Researcher: The target is an ABM domain-containing protein from an unclassified Paenibacillus: MMEQMTDMKSQENEVLELVMFRLKADTDPKQFIAAAGILEQLLANQIPGFVRRSLLCTEDGTSWTDLISWKDMQSAVSALKQLPATVEFKNFASMIDPQDMVMRHLIPAQKWGTES

The starting nanobody, numbered sequentially, is: QVQLVESGGGSVQAGGSLRLSCAASGSLSDSSAVGWFRQAPGKEREGVAALLNFLGSTYYADSVKGRFTVSLDNAKNTVYLQMNSLKPEDTALYYCAARELEGRGGLREEDFDYWGQGTQVTVSA

Here is the predicted structure of the unmutated complex.
């Protein structure tokens, strides 16, 4: 009973940060993924409210999505203001083409399916 | 609801310098990008320089690299464009612009949400 209620409450304020982009010309995807991993260490260890992250791309490797789960909107917004000053983020972001990016902060309207 | 007001335009001889200022009514650090566009007579408006707050970097058009510097003073809510080694080709109406954090974002003029009125820069031979 308490464990079910705790799980439900922990998801009430969840914010999904969706960032869609392309890499700069001649960027090695392995170097980009490595830089994303270094940024992951910072997110996991030092950035309040970080929950999980998926770095995704299309089968042809041309379009990328960084999908980040935050505890709440305040955590997501605070991270956006804090991260650009860090070396880890600067290295990661330096490989991203600034044209035609999309950023959205989304709240779950409804979820279907099984968790496992 | 950000209002942008440019100043610092004027006339200068080739090789000279000018500094443009853009004062904002709201916090520019909450924008995903802030920067400068220009429109020369008979030409389309083009991006000149921008601070990409979301990415933590700067952008410069190839024609101005090494000559122009964009910067932000958060305390004064003011973005600057330092223009050195000016050429007659730099003659244009210069606009300050800012882009919201959410949504589709690029560096084209249609990607920017708030615009100033423009300030004229004239560079004589």
């Amino acid at each position: 009973m308490m464990e079910q209620m705790t799980d439900m409450k922990s998801q009430e304020n969840e914010v999904l940060e969706l960032v869609m982009f392309r890499l700069k010309a001649d960027t090695d995807p392995k170097q980009f993924i490595a830089a994303a991993g270094i940024l992951e260490q910072l997110l996991a260890n030092q950035i309040p409210g970080f929950v999980r992250r998926s770095l995704l791309c299309t089968e042809d490797g041309t379009s990328w999505t960084d999908l980040i789960s935050w505890k709440d909107m305040q955590s997501a917004v605070s991270a956006l203001k804090q991260l650009p000053a860090t070396v880890e983020f600067k290295n990661f972001a330096s490989m991203i083409d600034p044209q035609d990016m999309v950023m959205r902060h989304l709240i779950p309207a409804q979820k279907w399916g099984t968790e496992s | 609801q950000v209002q942008l007001v440019e100043s610092g335009g004027g006339s200068v001889q080739a090789g000279g310098s000018l500094r443009l200022s853009c004062a904002a009514s709201g916090s520019l650090s909450d924008s995903s990008a802030v920067g400068w566009f220009r429109q020369a007579p008979g030409k389309e408006r083009e991006g000149v320089a921008a601070l990409l707050n979301f990415l933590g970097s700067t952008y410069y058009a190839d024609s101005v690299k090494g000559r122009f510097t964009v910067s932000l003073d958060n305390a004064k809510n003011t973005v600057y464009l330092q223009m050195n080694s000016l050429k007659p080709e730099d003659t244009a109406l210069y606009y300050c612009a800012a882009r919201e954090l959410e949504g589709r974002g690029g560096l084209r003029e249609e990607d920017f949400d708030y615009w100033g009125q423009g300030t004229q820069v004239t560079v004589s031979a």

Modeller: All structures and binding outcomes here are computer predictions, not measurements.

Researcher: The first step pairs F54L in the binder's CDR2 with G105L in CDR3. F54 lies against target V19, L80, M101 and M103, while G105 forms backbone hydrogen bonds with target D100 and M101. What happens?

Modeller: The variant ranks far better and becomes the baseline. L54 keeps target L80 and M103. L105 keeps the M101 bond and adds side-chain packing on both methionines, though binder L107 and R108 lose polar contacts. Filling that hydrophobic patch may help, but neither mutation can be credited alone.

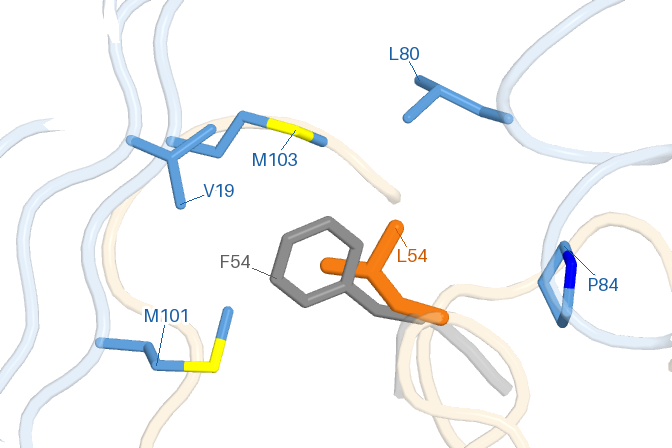
F54L with target V19, L80, P84, M101 and M103, showing the old side chain in gray, the new in orange and target residues in blue. Dashes in these pictures mark polar contacts in a single prediction; only those that persist from model to model count as bonds in the text.

Researcher: What about V34I in CDR1, where the valine has no stable contact with the target?

Modeller: It ranks about the same, so the baseline stays. Isoleucine makes no lasting contact either, and its extra carbon seems immaterial.

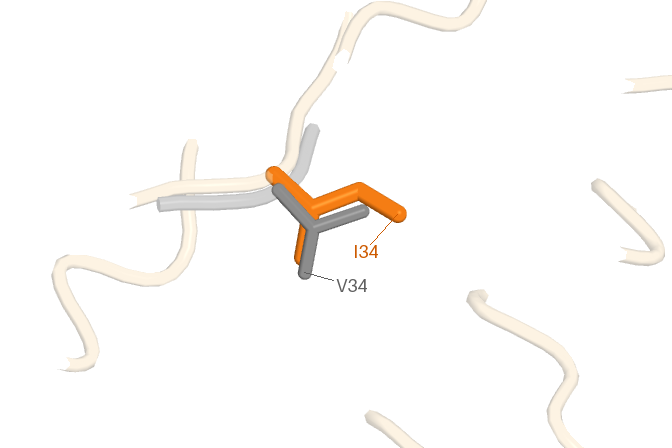
V34I, with no target residue near enough to draw.

Researcher: And L54K, replacing the leucine that rests on target L80 and M103?

Modeller: Predicted affinity is far lower, and we keep leucine. The variant cannot be placed reliably on the target, plausibly because burying a charge among hydrophobic side chains is costly.

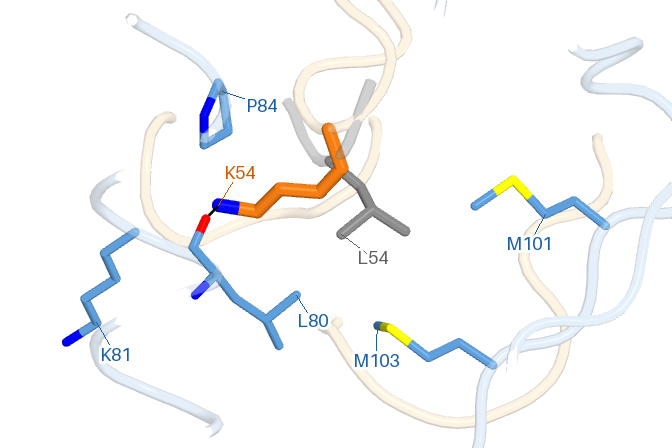
L54K with target L80, K81, P84, M101 and M103.

Researcher: In CDR3, G103 hydrogen-bonds backbone to backbone with target M103. How does G103S fare?

Modeller: It is a much poorer predicted binder and is dropped. That bond disappears, as does binder L107's packing on target P98 and Q99. The loop may need glycine's small size or backbone freedom to lie along this strand.

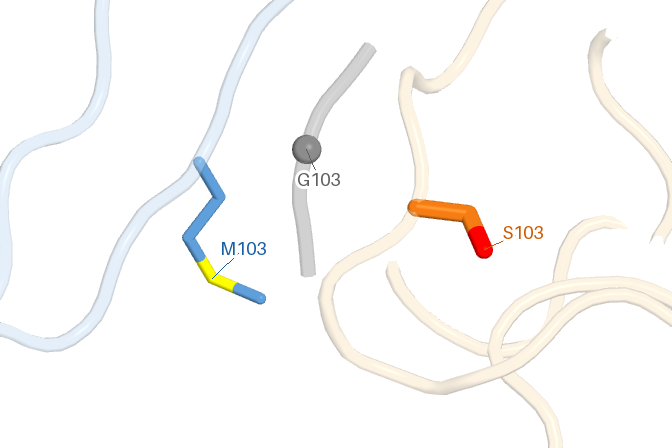
G103S with target M103.

Researcher: Suppose that glycine changes by G103D, together with G56D in CDR2, where G56 only grazes target P84 and K90?

Modeller: The pair ranks far worse and is discarded. No dependable binding arrangement emerges. The serine result makes position 103 a suspect, but this step cannot separate the mutations.

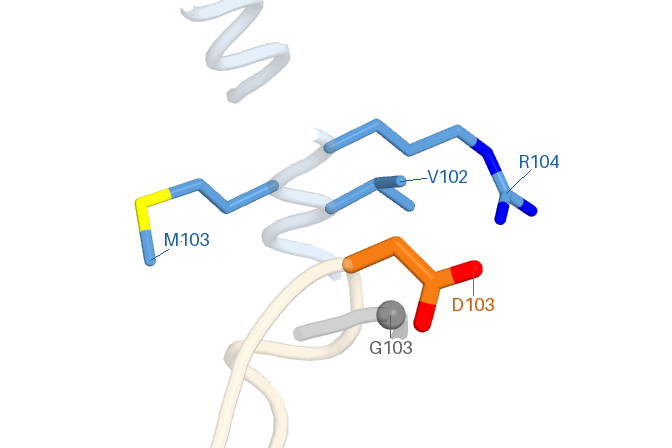
G103D, overlaid on the earlier design's pose, with target V102, M103 and R104.

Researcher: Binder L55 nestles against target A93, P98 and M101. What does L55R do?

Modeller: Predicted affinity falls sharply, so leucine stays. Arginine keeps P98 and hydrogen-bonds to the backbone of target A93 and I96, while binder R108 regains a salt bridge to target D100. But the new charge sits near target K24, and repulsion plus lost hydrophobic packing probably outweighs those gains.

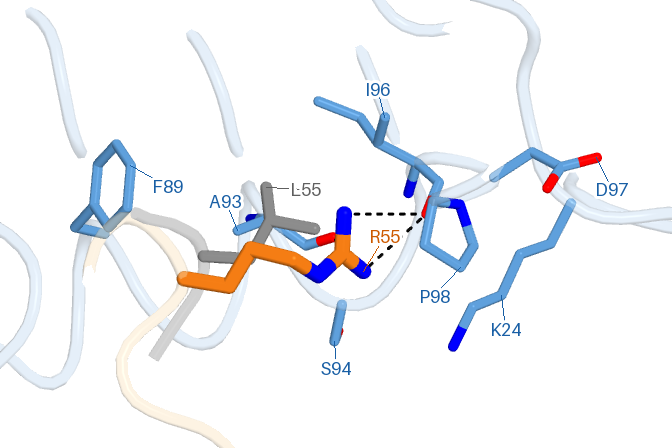
L55R with target K24, F89, A93, S94, I96, D97 and P98.

Researcher: How about L105F? The leucine covers target M101 and M103 and bonds to the M101 backbone.

Modeller: It ranks worse, leaving the baseline unchanged. The ring keeps that bond but packs on P98 and M101. Binder L54 and R104 gain contacts, while L55 loses target A93 and L107 loses target P98 and Q99. The bulkier ring may crowd its neighbours.

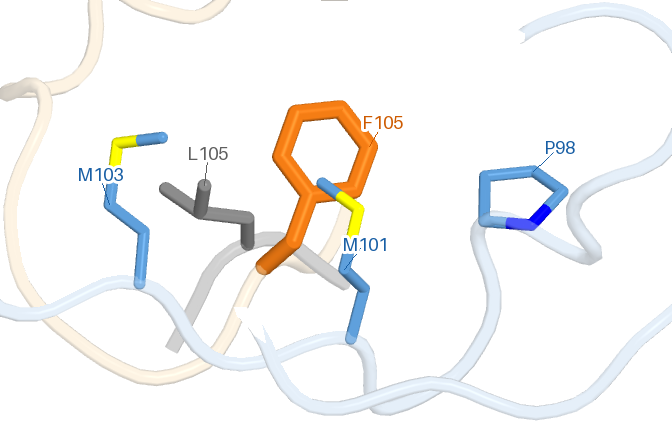
L105F with target P98, M101 and M103.

Researcher: In CDR3, E102 lies along target R104 and H105, hydrogen-bonding to the histidine's side chain and backbone. What comes of E102T?

Modeller: It is a poorer predicted binder and is set aside. Threonine only packs on target M103, and is probably too short to reach glutamate's partners.

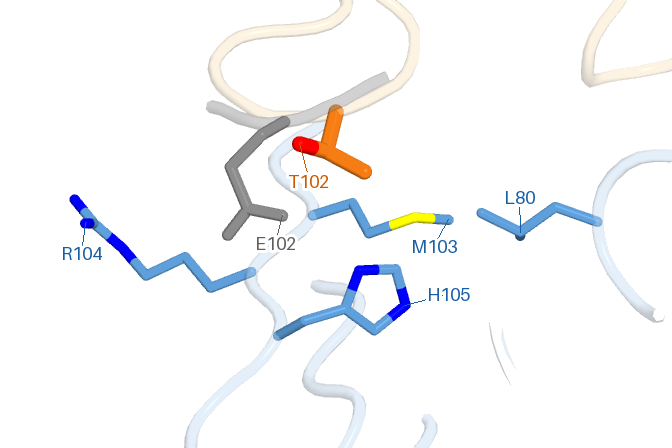
E102T with target L80, M103, R104 and H105.

Researcher: And N53L in CDR2, where the asparagine just brushes target P84?

Modeller: Predicted affinity is higher, making this the new baseline. Leucine hardly reaches P84 either, so the contacts don't explain the gain.

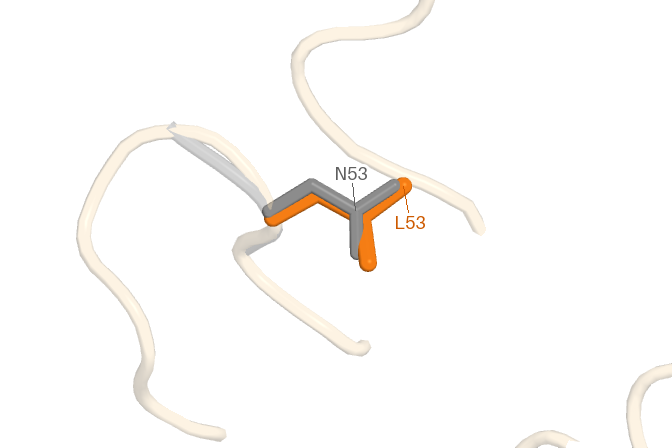
N53L, with no target residue within drawing range.

Researcher: Now L53V with L107F. L53 skims target P84, and L107 in CDR3 rests on target P98 and Q99.

Modeller: Together they rank far worse, so both leucines remain. The replacements keep the same partners. Binder L55 loses target A93, while L54 picks up L80 and R108 pairs with D100. Those shifts explain little, and either mutation could be responsible.

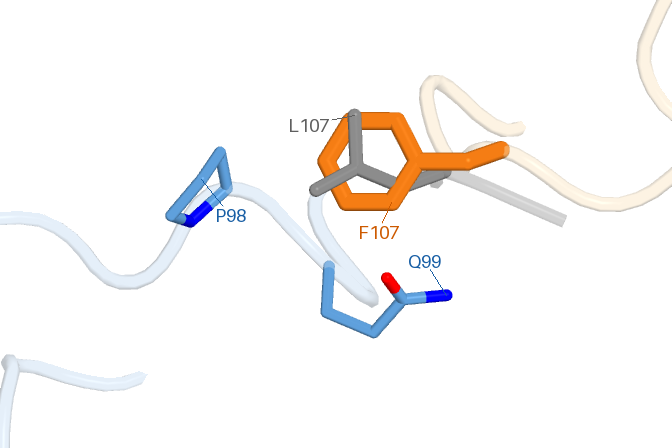
L107F with target P98 and Q99.

Researcher: What about L54Y with L107A? In this baseline L54 packs only on target M103, and L107 still on P98 and Q99.

Modeller: That is a far poorer predicted binder, and neither mutation is kept. Tyrosine spreads over target L80, F89, M101 and M103, but alanine scarcely reaches Q99, and binder L101 loses M103. A buried hydroxyl or the lost leucine packing could be the cost.

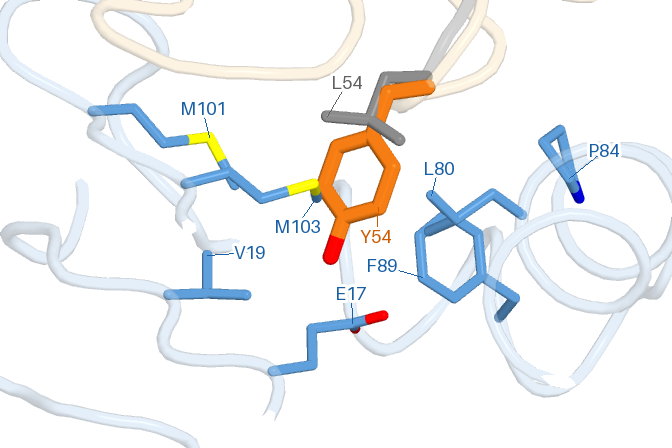
L54Y with target E17, V19, L80, P84, F89, M101 and M103.

Researcher: The binder's R99, in CDR3, has no persistent target contact. How does R99Q turn out?

Modeller: It ranks better and is carried forward. The glutamine has no steady partner either, but the loop's contacts shift. L105 gains a backbone bond with target D100, L107's backbone bonds to target Q99, and R108 packs on that same residue. L105 gives up packing on M103, and L107 on target Q99. The benefit may come indirectly, through loop shape.

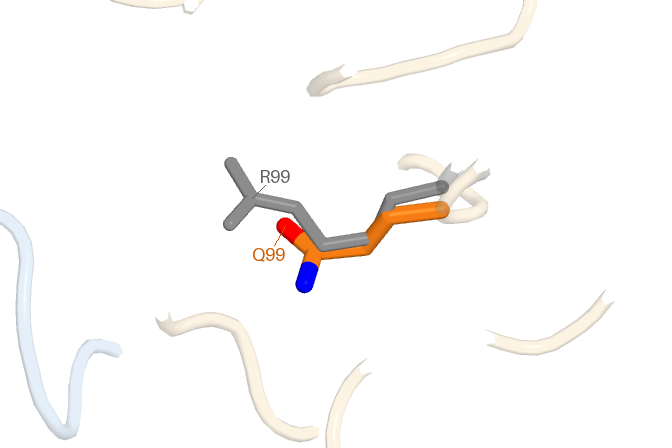
R99Q, with no target residue close enough to show.

Researcher: In CDR3, D111 hydrogen-bonds to target Q99. What follows from D111A?

Modeller: Predicted affinity is lower, so aspartate stays. Alanine loses that bond, the newly gained bonds from L105 and L107 go too, and binder S29 leaves target K81. L107 merely resumes packing on target Q99. D111 seems to support a wider hydrogen-bond network.

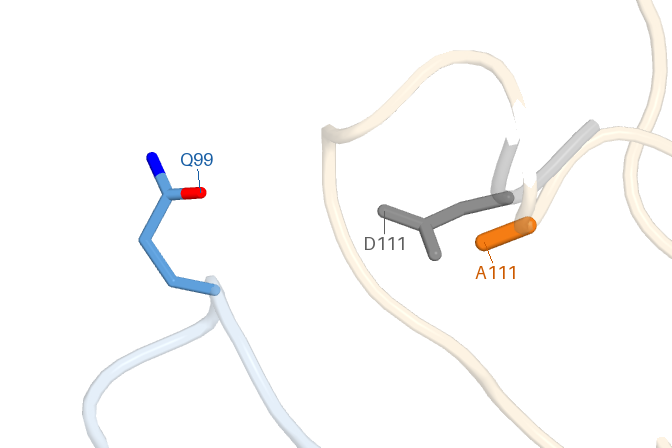
D111A with target Q99.

Researcher: And L55T, shortening the side chain that spans target A93, P98 and M101?

Modeller: It ranks far worse and is not adopted. Threonine holds only A93, although binder Y59 now touches P98. As with arginine, losing leucine's hydrophobic reach to M101 may matter.

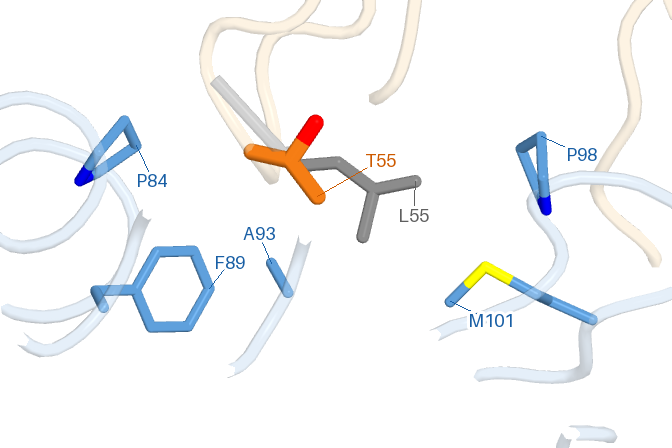
L55T with target P84, F89, A93, P98 and M101.

Researcher: What does G56D do alone, at the glycine that lightly touches target P84 and K90?

Modeller: It is a poorer predicted binder, so the baseline stands. Aspartate packs on K90 and forms a salt bridge with it, but binder L55 loses target A93. An exposed ion pair may not repay disturbing the loop.

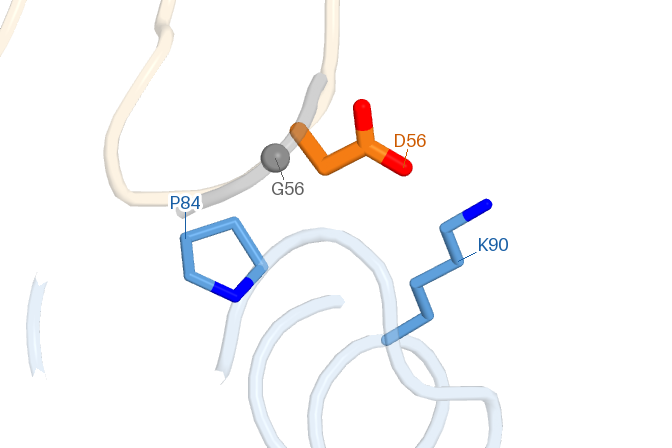
G56D with target P84 and K90.

Researcher: Which design is best overall?

Modeller: The one carrying N53L, F54L, R99Q and G105L, which ranks far better than the start and has a confidently modelled interface: QVQLVESGGGSVQAGGSLRLSCAASGSLSDSSAVGWFRQAPGKEREGVAALLLLLGSTYYADSVKGRFTVSLDNAKNTVYLQMNSLKPEDTALYYCAAQELEGRLGLREEDFDYWGQGTQVTVSA

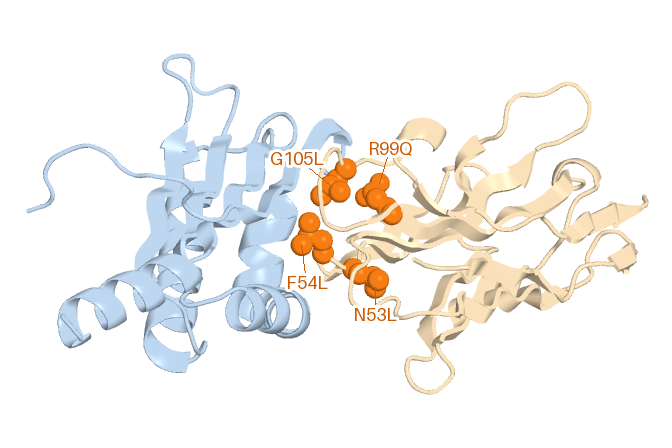
The final complex, with the target in pale blue, the binder in pale orange and side chains differing from the start as orange spheres.

Researcher: So what does this target want from a binder?

Modeller: The predictions favor a CDR3 that runs along the target strand from Q99 to H105. Binder G103 and L105 pair with its backbone, E102 reaches H105, D111 bonds to target Q99, and binder R104 and R108 form salt bridges with D100.

They also favor leucines at binder positions 52, 54, 55, 105 and 107, covering target A93, P98, M101 and M103, though position 52 is never varied and 107 changes only in pairs. Leucine at binder 53 and glutamine at 99 appear to help indirectly.

They disfavor positive charge at binder 54 or 55, threonine at 55 or 102, phenylalanine at 105, alanine at 111, and the replacements tried for G56 and G103. A new salt bridge or hydrogen bond need not raise predicted affinity when existing packing is lost.